# Interface edits in a minibinder for dTDP-4-dehydrorhamnose 3,5-epimerase

The target is dTDP-4-dehydrorhamnose 3,5-epimerase from Gammaproteobacteria.

Target sequence: MSSEKIIDNEKGNIRHIVKASSTAFTTFGEAYFTEINFNERKGWKKHLKMTLNLITCYGEVLFYFVHPQSGEIFKIMISSKNNIRLTVRPGIWFCFEGVGISSNLVLNIASIAHDPSESENRPLDFYFGEQE

Starting binder sequence: NAEEDLEDFLEKLFSIVNADDEKEAEENLKNAIKDFDGEILAEKDGKLYFRIGDIYYSIDPKEKLLIVKPTKEEALQ

Here is the predicted structure of the unmutated complex.
Amino acid sequence: MSSEKIIDNEKGNIRHIVKASSTAFTTFGEAYFTEINFNERKGWKKHLKMTLNLITCYGEVLFYFVHPQSGEIFKIMISSKNNIRLTVRPGIWFCFEGVGISSNLVLNIASIAHDPSESENRPLDFYFGEQE
Amino acid sequence: NAEEDLEDFLEKLFSIVNADDEKEAEENLKNAIKDFDGEILAEKDGKLYFRIGDIYYSIDPKEKLLIVKPTKEEALQ
């Protein structure tokens, strides 16, 4: 996770998000937006090769991650008011939840282009099941 | 270095806070924050409020929830 510079400007601020020299940046494969509606979840997803650099561009997003060894879920809430880049390494199960009531937008600056052969999916209830 | 992979930091924190004793888990969490050169700002309602570099946080170890705060003032609310 990295705090990126915001340049104040009376006509609208500039939000820096990533540079080629950023420590968490590896390669550029593609960039895409993901919208998440209020109270909706998208996941579970795991990439075997892609490194994700995620930015909450608009709204507020709750990121869920599954600890690879323990299987426990930890959560990170990031508002678009914070200029934060979140880096997700390969091999981690993740889910996005929209918390902002209007709209929520996440940018992914991915290290590889989309490749279905390196991504895996699980239904939401796989990790959100609270059964004993 | 100080702005490095928070996911690694959180993996360490959540491994520590899964201790059987909540008091032990809280002390381990504080020590981990300090090991990342963090500053503990407040403790309230079972949550820790802290800073690492220019980023302010609150963590609820029971809920395993980290909230990134935009400012120091908001981190203490």

All structures and binding outcomes here are computational predictions, not measurements.

## Design 1

The binder takes phenylalanine in place of Leu6 and glycine in place of Leu10, both in helix 1, and isoleucine in place of loop residue Pro70. The old residues respectively graze target Met1, lie against Phe74 and rest on Asn82. Predicted binding is far worse, with no reliable placement on the target. Glycine may remove packing and loosen the helix, but no edit is isolated.

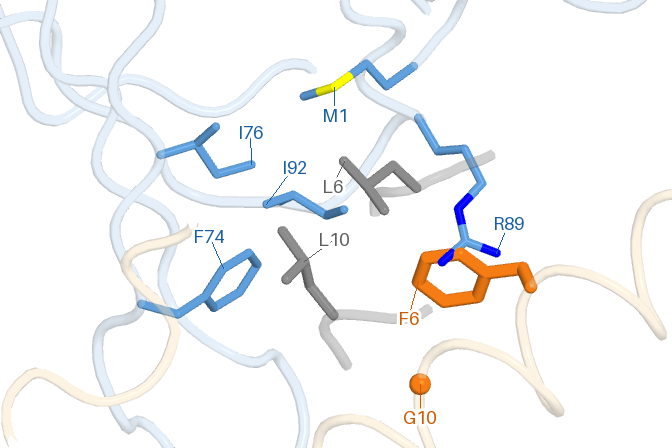
Binder Phe6 and Gly10 overlaid on the earlier pose near target Met1 and Phe74, with old side chains gray, new ones orange and target residues blue. Each close-up shows one of several predicted models, with close polar atoms joined by dashes; some don't hold up in repeat predictions, and the text doesn't count them.

## Design 2

Helix 1 carries serine in place of Glu3, which hydrogen-bonds to target Ser2. The design is predicted to bind about as well as the start, which remains the running best. Serine only brushes target Met1, Ser2 and Thr87, suggesting that the lost bond contributes little.

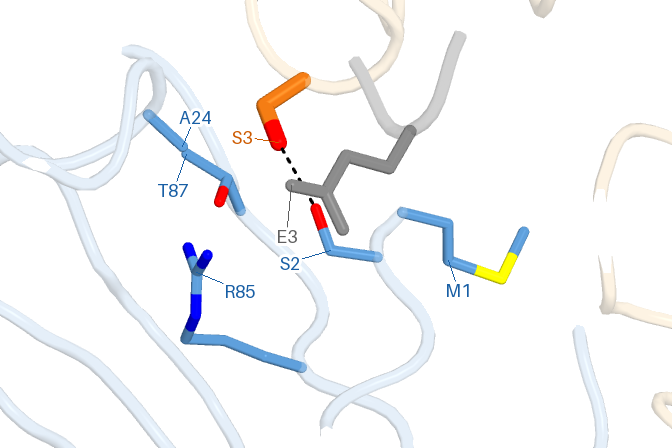
Serine in place of binder Glu3, near target Met1, Ser2 and Thr87.

## Design 3

The binder has isoleucine in place of Leu6 and, on strand 4, arginine in place of Lys64 and lysine in place of Ile67. Leu6 and Ile67 graze target Met1 and Met77, respectively, while Lys64 forms a salt bridge with target Glu72. Predicted binding is essentially unchanged. Ile6 nestles among target Met1, Phe65, Ile76, Leu86 and Val88, Arg64 keeps the bridge, and Lys67 rests on target Met77. These richer contacts do not explain the lack of gain.

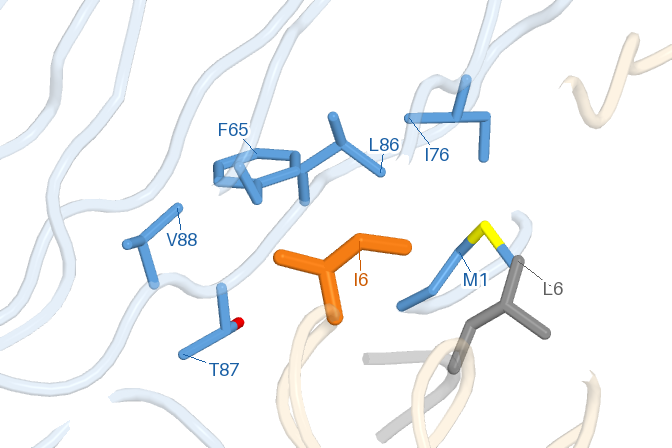
Isoleucine in place of binder Leu6, near target Phe65, Ile76 and Leu86.

## Design 4

Helix 1 takes arginine in place of Glu7, which lightly touches target Arg89. The design is predicted to bind much like the running best. Arg7 meets target Ala24 but sits near Arg89, which loses its salt bridge to binder Asp5. Charge repulsion may offset the added packing.

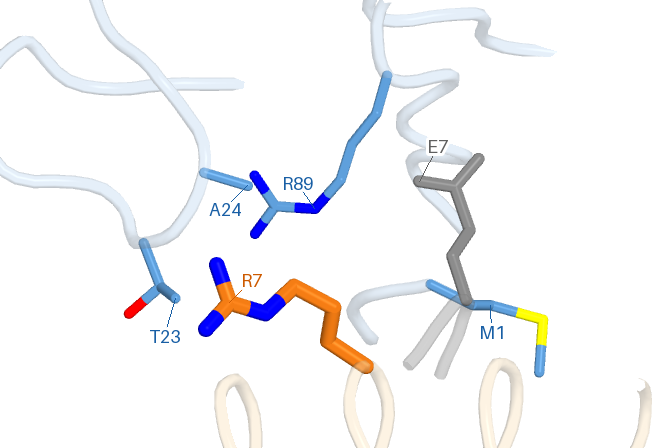
Arginine in place of binder Glu7, near target Ala24 and Arg89.

## Design 5

The binder edits are tyrosine in place of Glu7, lysine in place of Glu11 and valine in place of Ile55. Both helical glutamates skim target Arg89, while Ile55, on strand 3, contacts target Ser2, Ser3 and Ile84. Predicted binding stays level. Tyr7 lies against target His67, Pro68, Arg89 and Ile92, and Lys11 against His67, but Val55 retains only target Ile84. Gains and losses may cancel.

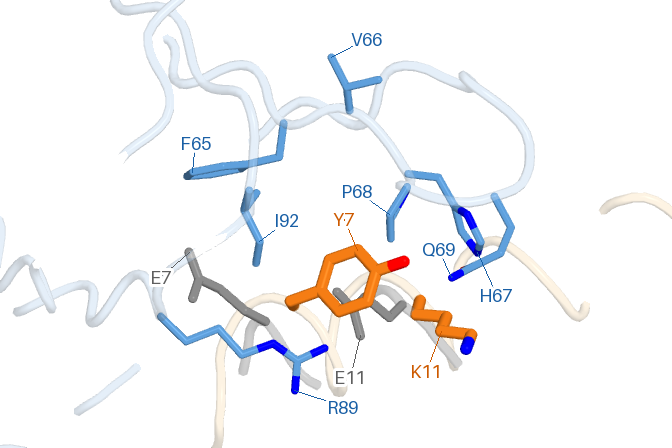
Edits to binder Tyr7 and Lys11, near target His67, Pro68 and Arg89.

## Design 6

The binder receives aspartate in place of Ser15 and alanine in place of Asn18 in helix 1, plus arginine in place of Lys64. Ser15 has no consistent partner, Asn18 grazes target Glu72, and Lys64 pairs with that glutamate. The design is predicted to bind better and becomes the running best, carrying all three edits forward. Asp15 hydrogen-bonds to target His67, Ala18 rests against it, and Arg64 preserves the salt bridge. Engaging His67 plausibly helps, though this design cannot separate the edits.

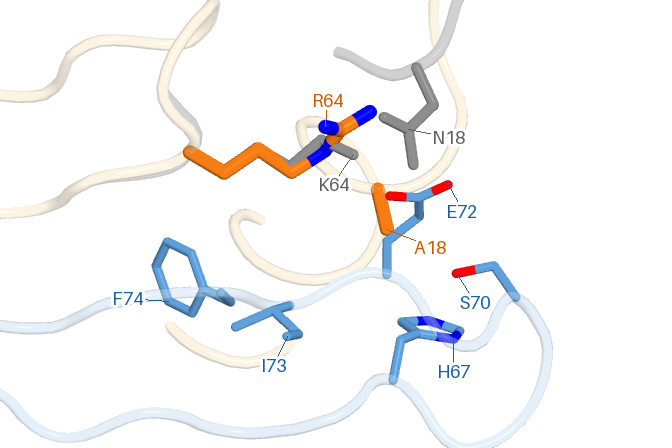
Edits to binder Arg64 and Ala18, near target His67 and Glu72.

## Design 7

The edit is glutamine in place of binder Glu7, which now brushes target Met1, Ala24 and Thr87. This design is predicted to bind far better and takes over as the running best. Gln7 hydrogen-bonds to the backbone of target Met1 and Thr87. Its amide can donate hydrogen bonds, unlike a charged carboxylate. That fit probably matters more than losing the negative charge, since the arginine and tyrosine designs bring no gain.

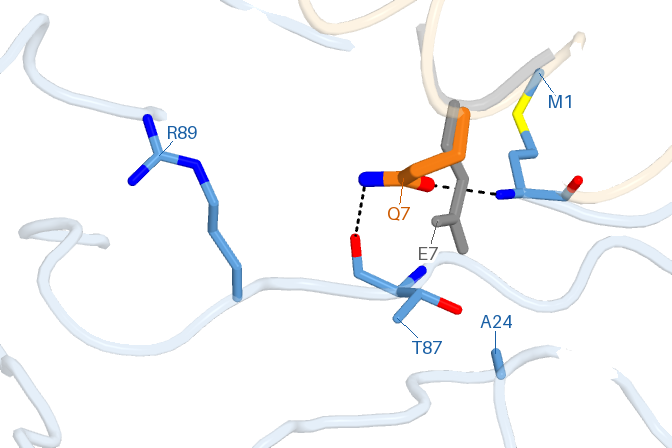
Glutamine in place of binder Glu7, near target Met1 and Thr87.

## Design 8

The binder has leucine in place of Phe14, histidine in place of Asp15 and lysine in place of Arg64. From helix 1, Phe14 covers target Phe65, Val66, His67, Pro68 and Phe74; Asp15 bonds to target His67, and Arg64 to target Glu72. The combination is predicted to bind far worse. His15 and Lys64 maintain those bonds, but Leu14 reaches only target Phe74, so lost aromatic packing likely contributes.

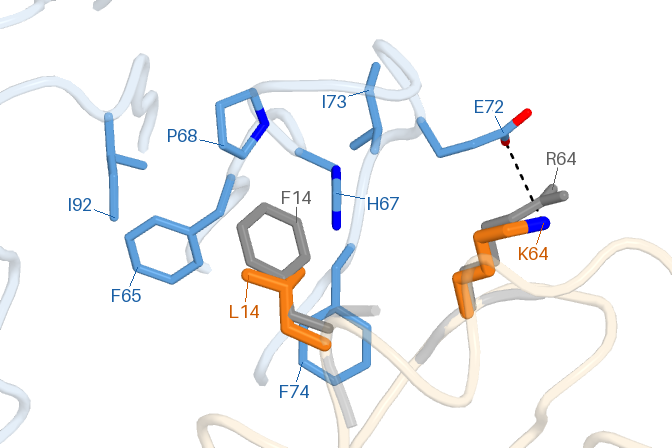
Edits to binder Lys64 and Leu14, near target Phe65, Glu72 and Phe74.

## Design 9

The binder takes asparagine in place of Arg64, aspartate in place of Leu65 and leucine in place of Pro70. The old side chains contact target Glu72, Lys75 and Lys81, respectively. Predicted binding is much worse. The salt bridge to target Glu72 disappears, as does binder Gln7's bond to target Thr87. Asp65 still touches target Lys75, but aspartate generally suits strands poorly and may unsettle strand 4.

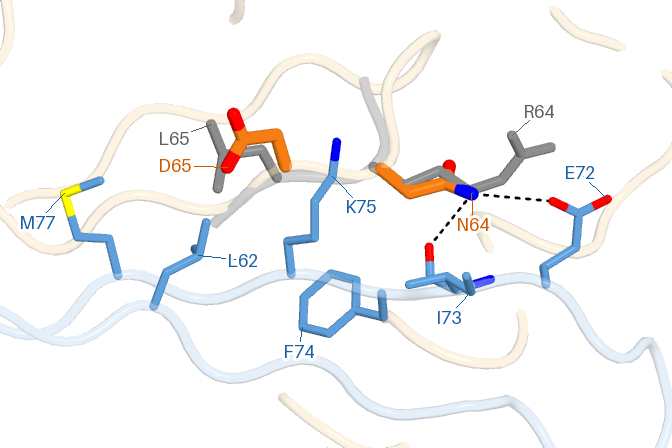
Edits to binder Asn64 and Asp65, near target Glu72 and Lys75.

## Design 10

The binder carries histidine in place of Leu6, proline in place of Arg64 and aspartate in place of Leu65. The leucines rest on target Met1 and Lys75, and Arg64 pairs backbone to backbone with that lysine. The design is predicted to bind far worse, and no dependable bound arrangement emerges. Proline lacks a backbone amide hydrogen and could disrupt strand pairing, although any of the edits may contribute.

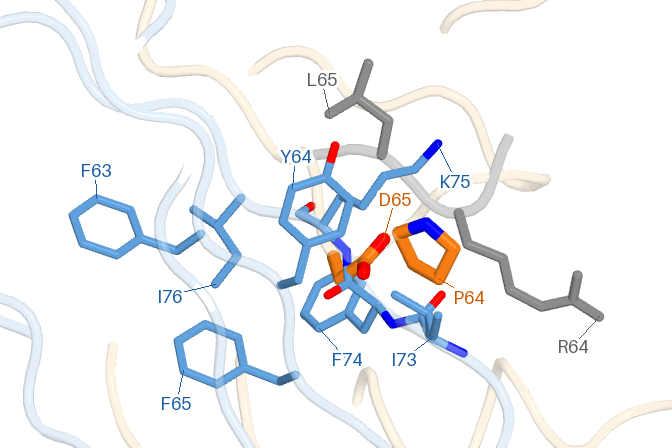
Binder Pro64 and Asp65 overlaid on the earlier pose, near target Phe74 and Lys75.

## Design 11

Strand 4 has lysine in place of Arg64, which touches target Ile73 and forms a salt bridge with Glu72. Predicted binding hardly changes, and the running best keeps arginine. Lys64 loses the bridge but still touches target Glu72 and bonds to the Lys75 backbone, suggesting that the bridge is dispensable.

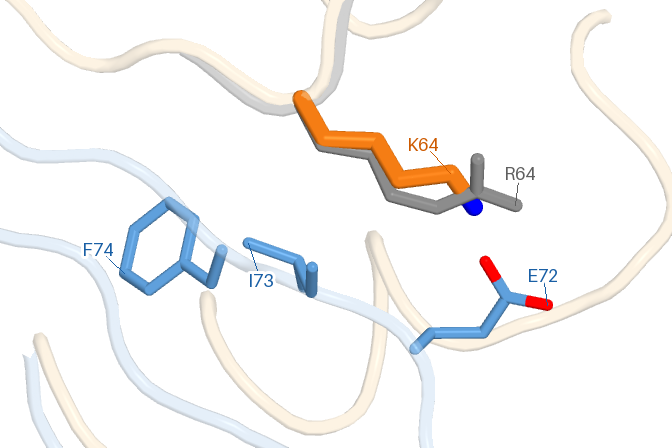
Lysine in place of binder Arg64, near target Glu72 and Ile73.

## Design 12

Helix 1 receives threonine in place of Ala18, which sits against target His67. The design is predicted to bind comparably, so alanine stays. Thr18 contacts target His67 and Glu72; there appears to be room for a slightly larger side chain.

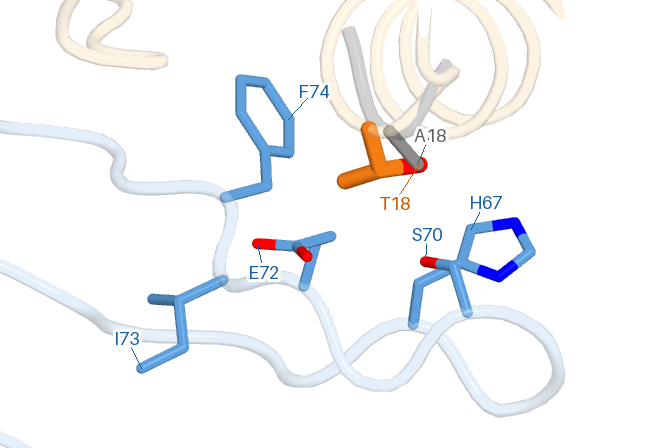
Threonine in place of binder Ala18, near target His67 and Glu72.

## Design 13

The edit is asparagine in place of binder Ala18, restoring the starting residue beside target His67. Predicted binding is far worse, which supports a role for alanine in design 6. Asn18 touches target His67 and Glu72 just as threonine does, so contacts do not explain the drop. Burying its polar amide may be costly.

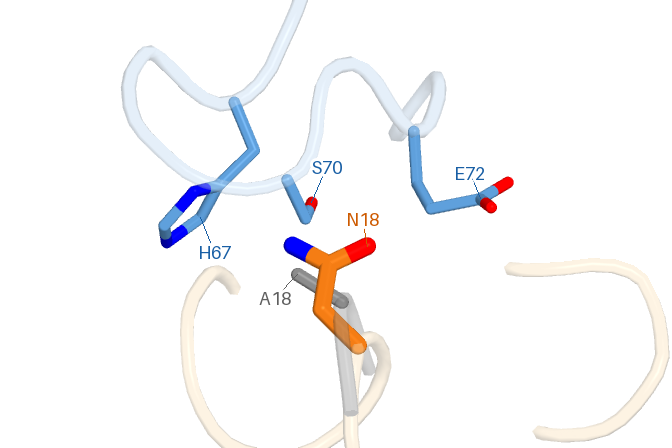
Asparagine in place of binder Ala18, near target His67, Ser70 and Glu72.

## Design 14

The loop after strand 4 takes glutamine in place of Lys69, whose backbone hydrogen-bonds to target Asn82. The design is predicted to bind worse. Gln69 keeps that bond, leaving the loss unexplained by contacts.

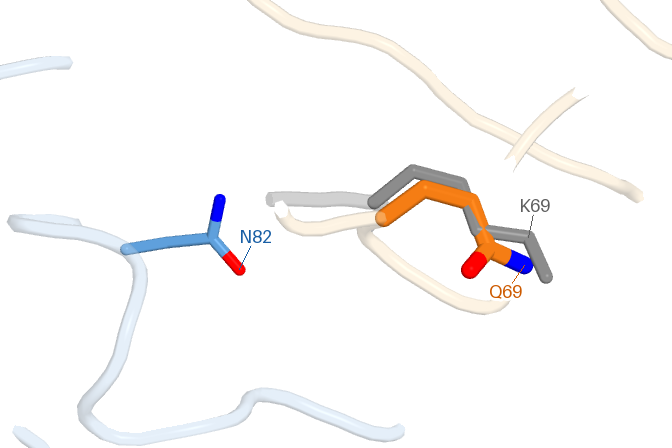
Glutamine in place of binder Lys69, near target Asn82.

## Design 15

The binder has methionine in place of Glu3, which now forms a salt bridge with target Arg85 and bonds to the backbone of Thr23 and Ala24. Binding is predicted to be worse. Met3 leans on target Ser2 and Thr23 but loses those polar interactions, the likely cause. Their absence from the starting design may explain why serine is tolerated there.

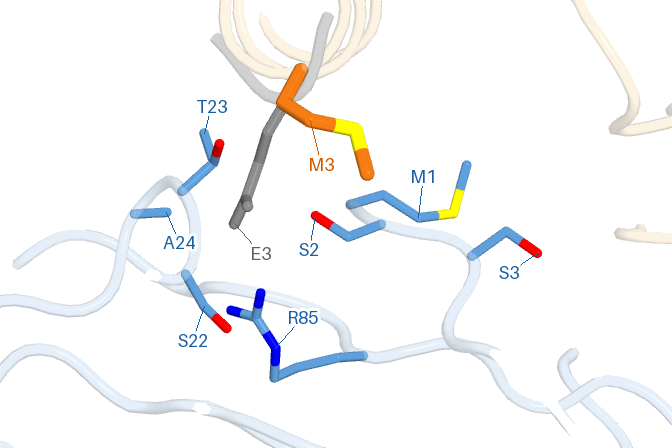
Methionine in place of binder Glu3, near target Thr23, Ala24 and Arg85.

## Design 16

The binder edits are phenylalanine in place of Leu6 and isoleucine in place of both Arg64 and Leu66. Leu6 touches target Met1, Arg64 pairs with target Glu72, and Leu66 lies against target Phe74 and Ile76. The design is predicted to bind far worse, with no trustworthy docked structure. Phe6 also appears in design 1 and may be too bulky, but it is never tested alone.

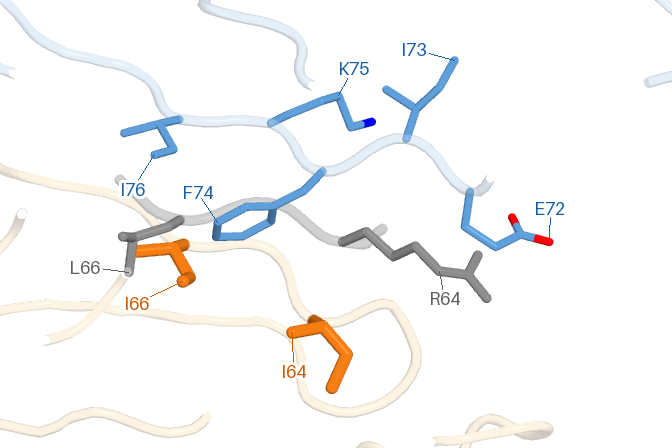
Binder Ile66 and Ile64 overlaid on the earlier pose, near target Glu72, Phe74 and Ile76.

## Design 17

Helix 1 carries glutamate in place of Phe14, whose ring spans target Phe65 to Pro68 and Phe74. The design is predicted to bind worse. Glu14 retains only target His67 and Phe74, and its charge probably suits this largely nonpolar patch poorly.

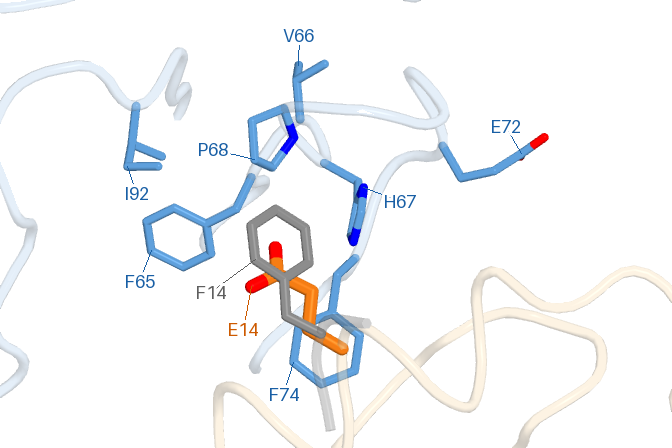
Glutamate in place of binder Phe14, near target Phe65, His67 and Phe74.

## What the predictions favor

The best overall is design 7, predicted to bind far better than the start, with a confidently modelled interface. It carries the edits to Gln7, Asp15, Ala18 and Arg64.

Final binder sequence: NAEEDLQDFLEKLFDIVAADDEKEAEENLKNAIKDFDGEILAEKDGKLYFRIGDIYYSIDPKERLLIVKPTKEEALQ

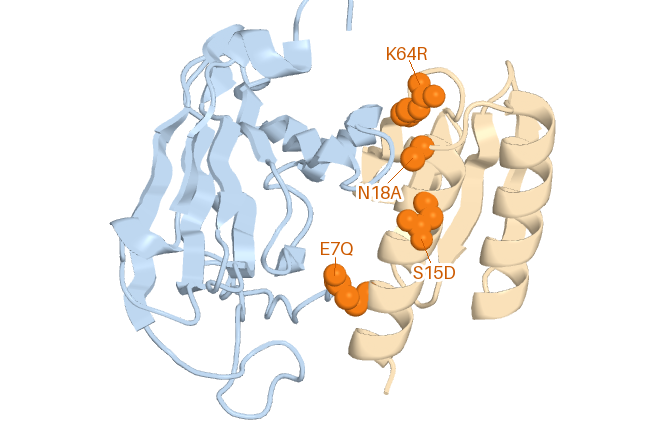
The final complex, with the target pale blue, the binder pale orange and side chains that differ from the start as orange spheres.

On binder helix 1, the predictions favor glutamine at position 7 to bond with the target backbone, phenylalanine at 14 to cover the patch around target Phe65 and Phe74, and a small residue, alanine or threonine, at 18 beside target His67. With these in place, glutamate is preferred to methionine at 3, near target Arg85. Binder Asp15 bonds to target His67, though its separate value is untested.

Binder strand 4 pairs with the backbone of target Lys75 and Met77 through positions 64, 66 and 68, with nonpolar side chains from 65 to 68. Arginine or lysine serves at 64, and lysine is preferred to glutamine at 69.

The predictions disfavor binder Asn18 and Glu14. Phenylalanine or histidine at 6, glycine at 10, and proline or aspartate in strand 4 also look unfavorable, although that evidence comes only from combined edits.